# A minibinder against response regulator aspartate phosphatase H

Where a loop gives way to a helix in response regulator aspartate phosphatase H from Bacillus, a phenylalanine presents its ring to an incoming binder. It belongs to a mostly helical site of aromatic, aliphatic and charged side chains, which was the target for a 68-residue minibinder. All structures and outcomes described here were predicted by computation, and none was measured.

Target sequence: MEKVLSSHVGLKINEWYYHIQRFNVPDAEAYKEEIKSMLDHMEENQDLLLYFSLMEFRHKLMLDYLNPLENGKERANFKELAMKIKRDQEKLTGLLVLLQFFLRHV

Starting binder: SLAERYFRRVVEEARRRYPDEGLSDREKAYIIKDEIFATALEMAREGRASAEDIAEFLSMALDEGEER

Computed backbone of the complex, before any changes:
Amino acid sequence: MEKVLSSHVGLKINEWYYHIQRFNVPDAEAYKEEIKSMLDHMEENQDLLLYFSLMEFRHKLMLDYLNPLENGKERANFKELAMKIKRDQEKLTGLLVLLQFFLRHV
Amino acid sequence: SLAERYFRRVVEEARRRYPDEGLSDREKAYIIKDEIFATALEMAREGRASAEDIAEFLSMALDEGEER
């Protein structure tokens, strides 16, 4: 097991996803901010940062659906996500291990 | 390809979630985008998909889900 660091943060990201799926915007926003704070107060972890970035994309997808008239906001774009994954290819291997580990609790 | 197989699954699952005339076009678009993201996470979790496979899948999904 290469990176089982900060399992608490990974579980919090899973809880963030749970609230996103239910359109619970207040709790999703609160989890997002809490997780950002946790990441700021810990040693840098590239796998967790990548997982956080993916969930930020998913959060934007929720907001795009709820606020279709908001023209000034950056919209969720799967092409940009695909390009990010390609750029971070070797770190994605670590992400796969991390996701497999944490998704078992969801 | 593996990406094509997962994409076919997204299309089938999205169609099963579309009731008859009960959903707007915007709701239908959200359902397929939701399935696309969930499938990408599943590909990552299974450990058999490479980063390139996942990126290819997401690129294909763009052609079907986002522009329609």
């Amino acid at each position: 097991m290469e990176k089982v660091l900060s399992s608490h943060v990974g579980l919090k990201i899973n809880e963030w996803y749970y609230h996103i799926q239910r359109f619970n915007v207040p709790d999703a926003e609160a989890y997002k901010e809490e997780i950002k704070s946790m990441l700021d107060h810990m040693e840098e972890n590239q796998d967790l940062l990548l997982y956080f970035s993916l969930m930020e994309f998913r959060h934007k997808l929720m907001l795009d659906y709820l606020n279709p008239l908001e023209n000034g906001k950056e919209r969720a774009n799967f092409k940009e996500l695909a390009m990010k994954i390609k750029r971070d290819q070797e770190k994605l291997t670590g992400l796969l291990v991390l996701l497999q580990f944490f998704l078992r609790h969801v | 390809s593996l990406a094509e197989r997962y994409f076919r699954r997204v299309v089938e699952e999205a169609r099963r979630r579309y009731p008859d005339e009960g959903l707007s076009d915007r709701e239908k678009a959200y359902i397929i985008k939701d399935e696309i993201f969930a499938t990408a996470l599943e590909m990552a979790r299974e450990g058999r998909a490479s980063a390139e496979d996942i990126a290819e899948f997401l690129s294909m999904a763009l052609d079907e889900g986002e522009e329609r």

The binder's second helix ran from the target's Y65 past R58 and Y17 to Q100, and its third lay along the target's F78 to L92. Both touched F78, the phenylalanine in question. Substitutions always refer to the binder, and each mutant was built on and compared with the reference, the best design up to that point.

## The third helix and the rim of the site

The first mutant combined A51→V and E66→D. On the binder's third helix, A51 had rested against the target's Q89 and L92, while E66 only grazed the target's A76. Set against the reference, the mutant was predicted to be equivalent. Valine also reached the target's L96, and aspartate made no lasting contact. Small gains and losses elsewhere may have cancelled, and the starting design remained the reference.

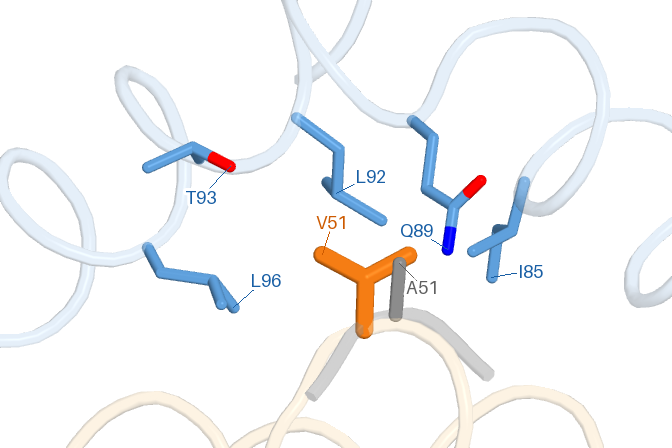
A51→V beside the target's Q89, L92 and L96, with the old side chain gray, the new one orange and target residues blue. The close-ups each come from a single predicted structure, whose polar contacts are dashed; the description keeps to bonds found in a majority of the models.

Next came E46→S and I54→K. The binder's E46 had brushed the target's Q100, and its I54 had lain against the target's L92. For the complex, this was a large reduction in predicted affinity. No reliable pose emerged. Putting a charged lysine against a leucine was a plausible cause, although the serine's part could not be separated.

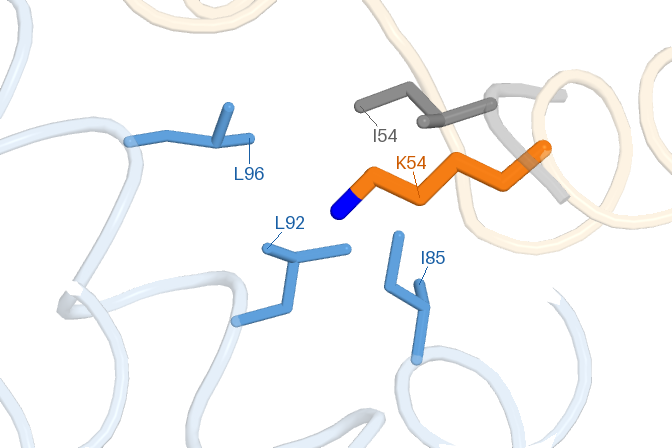
I54→K laid onto the earlier design's pose, near the target's I85, L92 and L96.

R26→K, I36→L and L62→M each kept the general character of the side chain. The binder's R26 had hydrogen-bonded to the backbone of the target's Y65 and touched Y65 and P68, while its I36 and L62 both met the target's F78, with L62 also reaching K79. This mutant was a weaker predicted hit than the reference. Lysine and methionine retained those contacts, but leucine scarcely reached F78 and the pose shifted. Even conservative changes, it seemed, could together unsettle the fit.

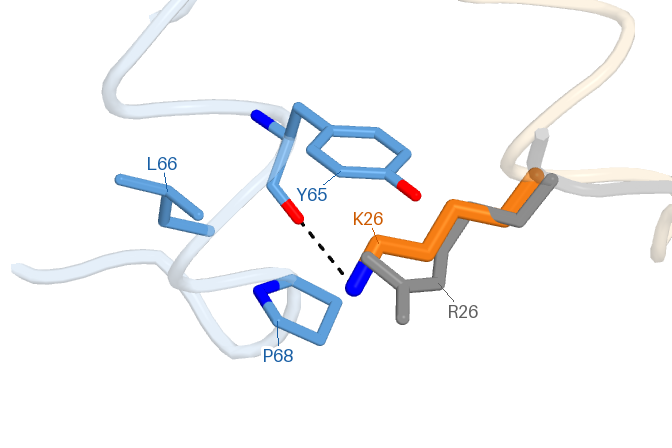
R26→K beside the target's Y65, L66 and P68.

## The second helix and its flanks

Y30→L, F37→Y and S59→V were tried together. The binder's Y30 had touched the target's F23, L61 and Y65 and hydrogen-bonded to R58. Its F37 had nestled among the target's Y17, L54, F57 and R58, and its S59 had skimmed the target's A82. The mutant was predicted to underperform the reference by far. Its placement was uncertain, but leucine could not supply tyrosine's hydrogen bond, and a hydroxyl at position 37 would enter largely nonpolar surroundings. Either could have contributed.

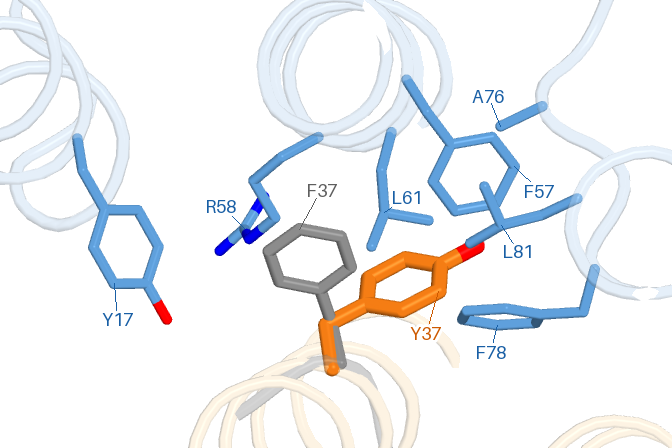
F37→Y laid onto the earlier design's pose, among the target's Y17, F57, R58, L61 and F78.

Another mutant carried R26→H, I36→L and R45→I. The binder's R26 and I36 had met the target's Y65 and F78 respectively, and its R45 had touched the target's L103 while bonding to Q100 through the backbone. Grafting these onto the reference left the predicted grip about unchanged. Histidine kept the bond to Y65 but lost P68, and leucine this time stayed against F78. Isoleucine preserved the backbone bond and touched the target's L99 and L103, suggesting that arginine's charge was dispensable there.

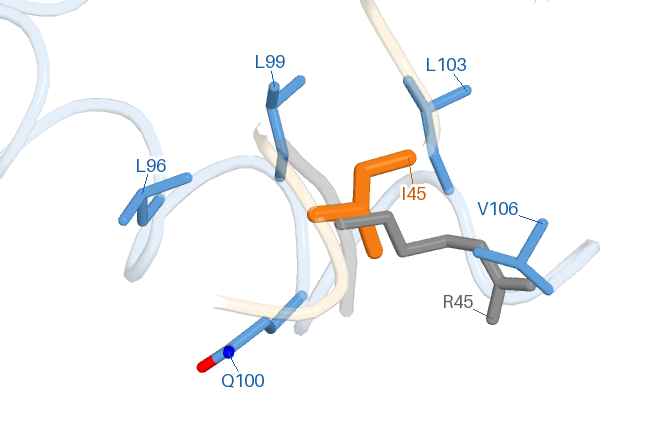
R45→I near the target's L99, Q100 and L103.

R8→E was paired with E66→D. The binder's R8, on the first helix, had no persistent target contact, and E66 lay at the fringe by the target's A76. Against the reference, the prediction was worse. No dependable pose was found, and the contacts did not explain the loss. An effect of the charge reversal on the binder's own fold was conceivable.

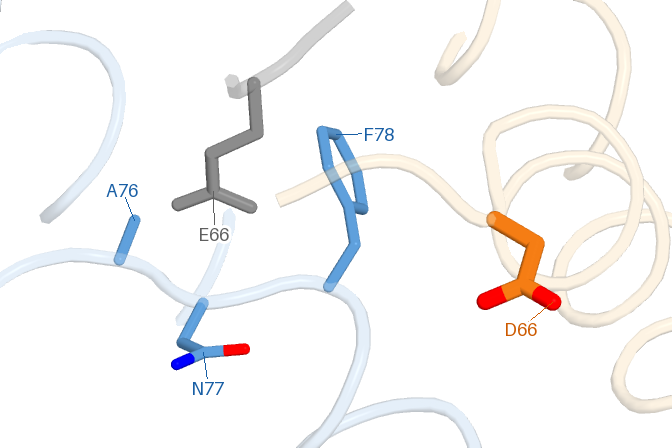
E66→D laid onto the earlier design's pose, by the target's A76, N77 and F78.

D34→T, F37→Q and L41→Y altered successive turns of the second helix. The binder's D34 had formed a salt bridge with the target's R58, its F37 had sat between R58 and the neighbouring hydrophobic residues, and its L41 had leaned on the target's Y17. The combination was predicted to reduce affinity severely. The complex could not be modelled with confidence, perhaps because a charge pair and an aromatic ring were removed at once while position 41 grew bulkier.

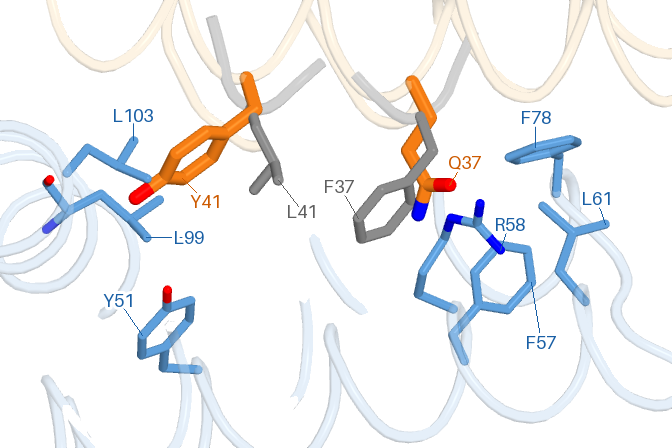
F37→Q and L41→Y laid onto the earlier design's pose, with the target's F57, R58, F78 and L103.

R26→L, E27→Q and A38→N followed. The binder's R26 and E27 had both lain against the target's Y65, with R26 also bonding to its backbone, and A38 had been just within reach of the target's Y17. The result was a weaker predicted hit than the reference. It had no well-defined pose. Leucine's side chain cannot donate a hydrogen bond and asparagine favors helices less than alanine, so more than one cause was possible.

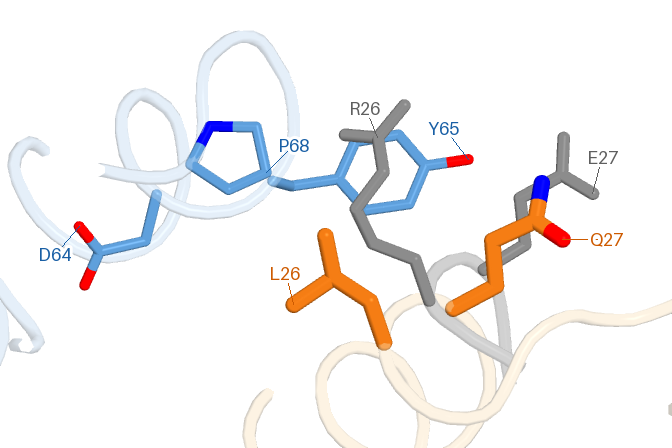
R26→L and E27→Q beside the target's D64, Y65 and P68.

A38→P was combined with E66→D, at binder positions that had only brushed the target's Y17 and A76 respectively. This binder was predicted to fall far short of the reference. No trustworthy pose was obtained. Proline lacks the backbone hydrogen that a helix needs, and it probably distorted the helix immediately beside the binder's F37.

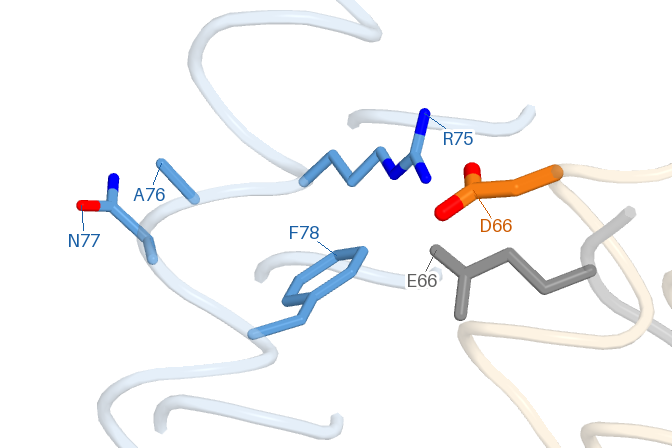
E66→D near the target's R75, A76, N77 and F78.

## Around the target's F78 and K86

S50→T and L62→Q came next. The binder's S50 sat in a loop without a regular target partner, and its L62 had rested on the target's F78 and K79. Grafting the pair onto the reference greatly improved the predicted grip. Threonine still made no lasting contact. Glutamine kept both of leucine's partners, added the target's N77 and hydrogen-bonded to the backbone of F78, while the binder's D63 gained a salt bridge with the target's K79.

Backbone groups at the start of a helix often lack partners, so an amide could satisfy one while its carbon chain continued to pack. Glutamine was thus the likelier contributor, though it was not tested alone. Both substitutions were carried into the new reference.

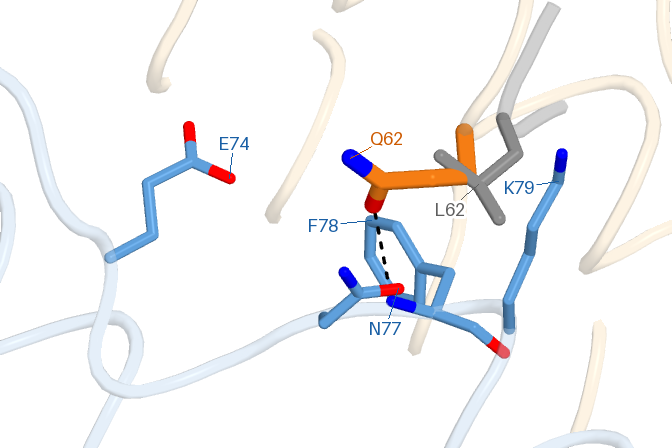
L62→Q among the target's E74, N77, F78 and K79.

R48→M and E52→D were made on that design. The binder's loop residue R48 had no stable target contact, and its E52 had lain against the target's K86. Compared with the reference, the mutant was computed to be equivalent. Methionine likewise stayed clear, and the shorter aspartate only grazed the target's K86 and Q89. These peripheral positions appeared tolerant, and neither change was retained.

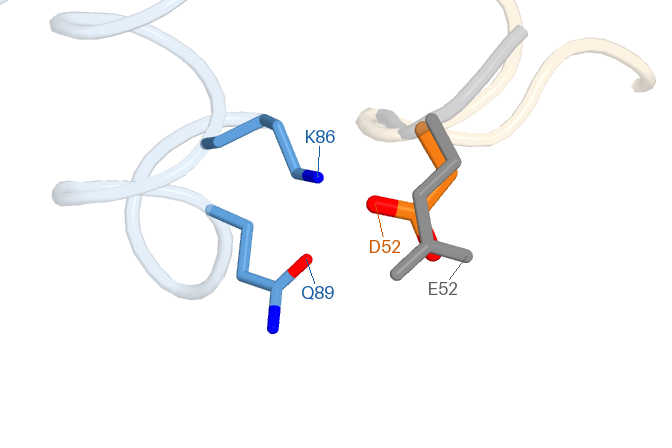
E52→D beside the target's K86 and Q89.

R26→Y, F37→Y and Q62→Y placed tyrosines along the interface. The binder's R26 had bonded to the target's Y65, its F37 had occupied the patch by the target's F57, and its Q62 had bonded to the backbone of the target's F78. In the modelled complex, the change lowered affinity. The binder's Y26 and Y37 found new hydrogen bonds to the backbone of the target's D64 and L54 respectively. However, Y62 lacked glutamine's bond, and salt bridges from the binder's K33 and D63 to the target's E74 and K79 disappeared. Those losses may have outweighed the added packing.

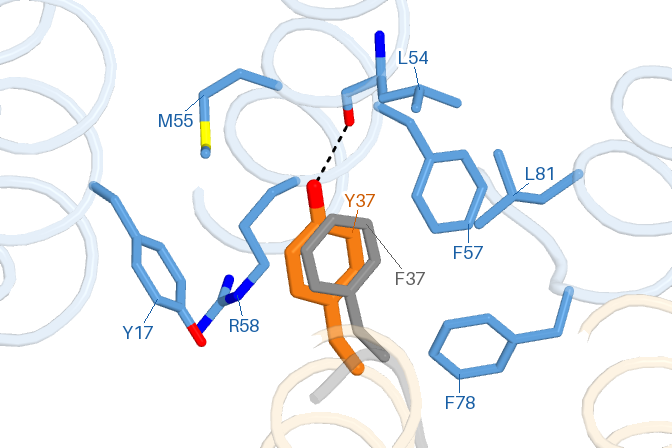
F37→Y among the target's Y17, L54, F57, R58, F78 and L81.

E27→V and I36→P replaced binder residues that had touched the target's Y65 and F78 respectively. The mutant was a far weaker predicted hit than the reference. It could not be placed reliably. As at position 38, a proline within the second helix probably disrupted the backbone that presented the interface side chains.

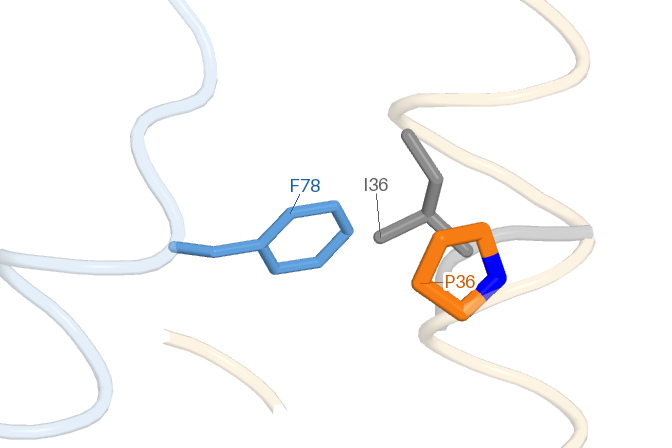
I36→P beside the target's F78.

## The hydrophobic face from F78 to L103

R45→Y was tried with L58→M. The binder's R45 had met the target's Q100 and L103, and its L58 had fitted against the target's F78, L81 and A82. The mutant was predicted to underperform the reference. Both replacements kept the old contacts. Tyrosine also reached the target's L99 and hydrogen-bonded to R104, and methionine extended to the target's I85. The contacts therefore did not account for the decline.

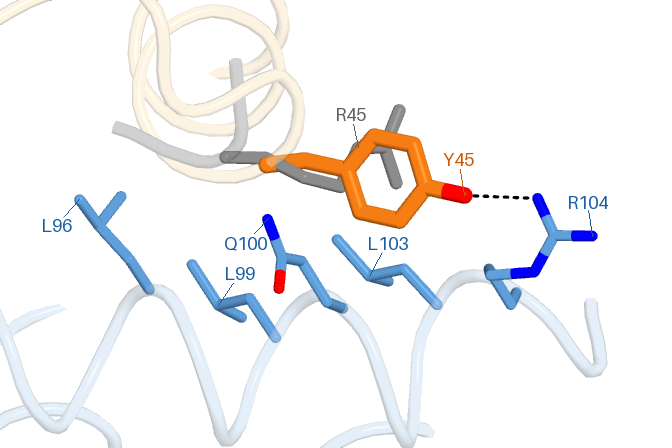
R45→Y near the target's L99, Q100, L103 and R104.

A44→S accompanied L58→R. The binder's A44 had lightly touched the target's L92, L96 and L99, and its L58 had adjoined the target's F78, L81 and A82. Adding these to the reference sharply loosened the predicted grip. No credible pose resulted. Both brought polar groups to hydrophobic surfaces, and burying arginine's charge was probably the more costly.

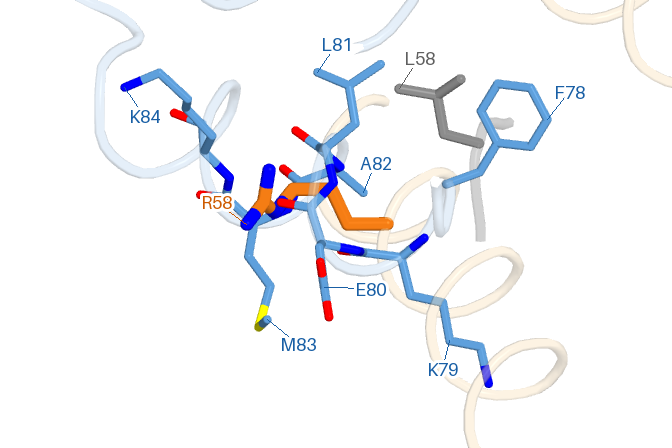
L58→R laid onto the earlier design's pose, by the target's F78, K79, L81 and A82.

I36→N and L41→I changed the binder residues lying against the target's F78 and Y17 respectively. Relative to the reference, the prediction was much worse. The pose was left unresolved. Asparagine would offer a polar amide to an aromatic ring, and isoleucine branches closer to the backbone than leucine, so either might have spoiled the packing.

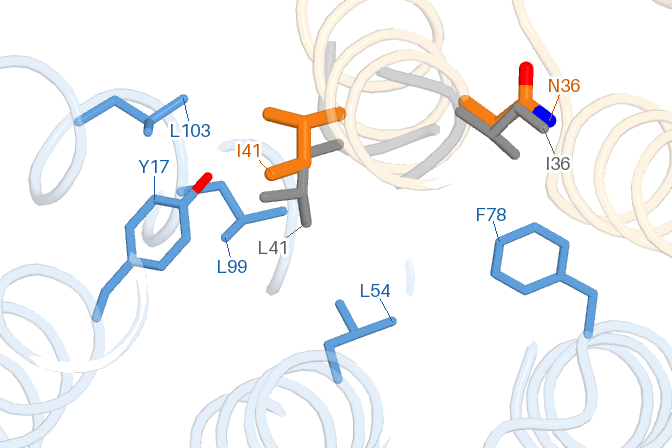
L41→I and I36→N with the target's Y17, L54, F78 and L103.

I36→A, A44→L and E66→D were then combined. The binder's I36 had touched the target's F78, its A44 had skimmed the target's L92, L96 and L99, and its E66 had barely met the target's N77. For the complex, this was a predicted gain in affinity. Alanine still touched F78, leucine lightly contacted the target's L54 and L96, and aspartate lay near the like-charged E74 of the target. The binder's F37 and A61 now also reached F78, and its Q62 gained a hydrogen bond to E74.

A smaller residue at position 36 may have let both helices settle around the ring, although no substitution was isolated. All three were carried into the new reference.

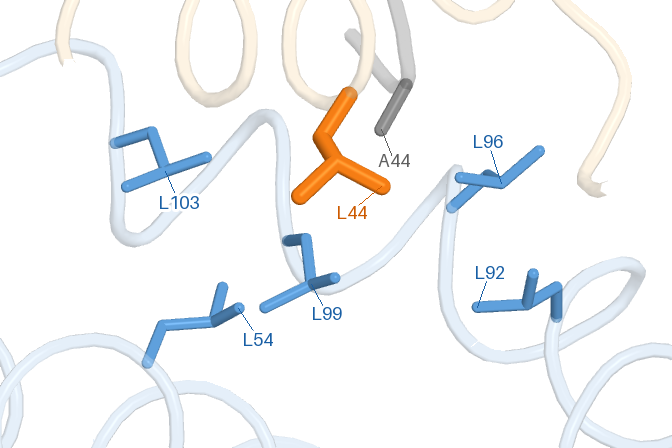
A44→L near the target's L54, L92, L96 and L99.

R26→K, L41→F and Q62→Y were introduced into this design. The binder's R26 had engaged the target's Y65 and P68, its L41 had spanned the target's Y17 and L103, and its Q62 had bonded to the target's E74 and F78 backbone. The mutant was a much weaker predicted hit than the reference. No firm pose was reached. Tyrosine had already failed to reproduce glutamine's backbone bond, and phenylalanine may have fitted poorly at position 41.

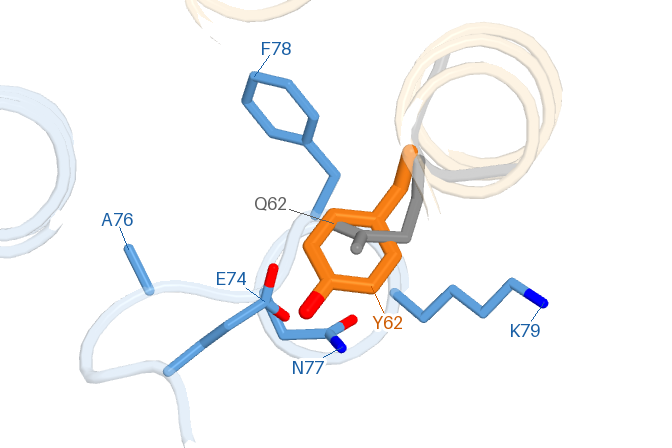
Q62→Y laid onto the earlier design's pose, by the target's E74, N77, F78 and K79.

F37→M, L41→K and L44→Y changed a nonpolar stripe of the second helix. The binder's F37 had contacted the target's Y17, L54, M55, F57, R58 and F78, its L41 the target's Y17 and L103, and its L44, lightly, the target's L54 and L96. This binder was predicted to trail the reference by a wide margin. Its pose was indeterminate. Losing a ring while adding charge and bulk probably ruined the fit to this hydrophobic surface.

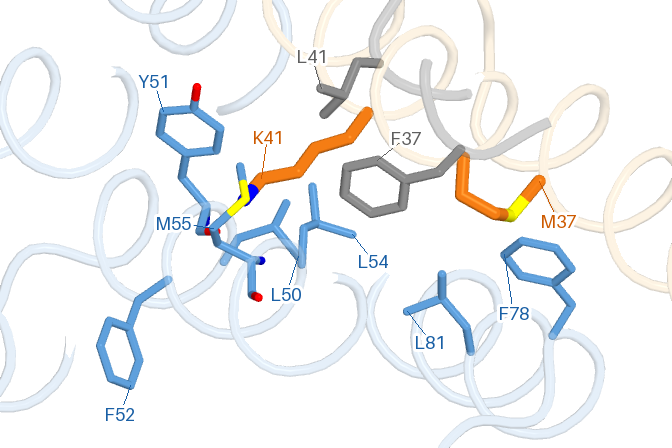
F37→M and L41→K laid onto the earlier design's pose, near the target's L54, M55, F78 and L81.

## What the target asks of a binder

The best design overall carried I36→A, A44→L, S50→T, L62→Q and E66→D. It was predicted to bind far better than the starting design, with a confidently modelled interface.

Final binder: SLAERYFRRVVEEARRRYPDEGLSDREKAYIIKDEAFATALEMLREGRATAEDIAEFLSMAQDEGDER

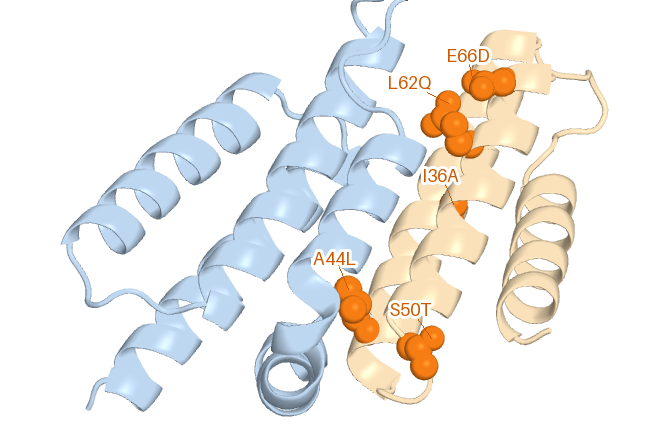
The final complex, with the target pale blue, the binder pale orange and side chains that differ from the start as orange spheres.

Since substitutions always came in groups, preferences at single positions remained inferences. The predictions favored surrounding the target's F78 with the binder's K33, A36, F37, L58 and A61, and adding glutamine at position 62 to pack and to hydrogen-bond with the target's F78 backbone and E74. They favored phenylalanine at 37 and leucine at 41 against the target's Y17 patch, and aliphatic residues at 44, 54 and 58. Polar contacts completed the favored interface, with the binder's Y30 and D34 engaging the target's R58, its K33 and D63 pairing with the target's E74 and K79, and a hydrogen-bond donor at 26 meeting the target's Y65 backbone.

Binder positions 48, 51 and 52 appeared more forgiving. The predictions argued against proline in the second helix, charges at 41, 54 or 58, and tyrosine at 37 or 62, and they did not reward extra contacts for their own sake.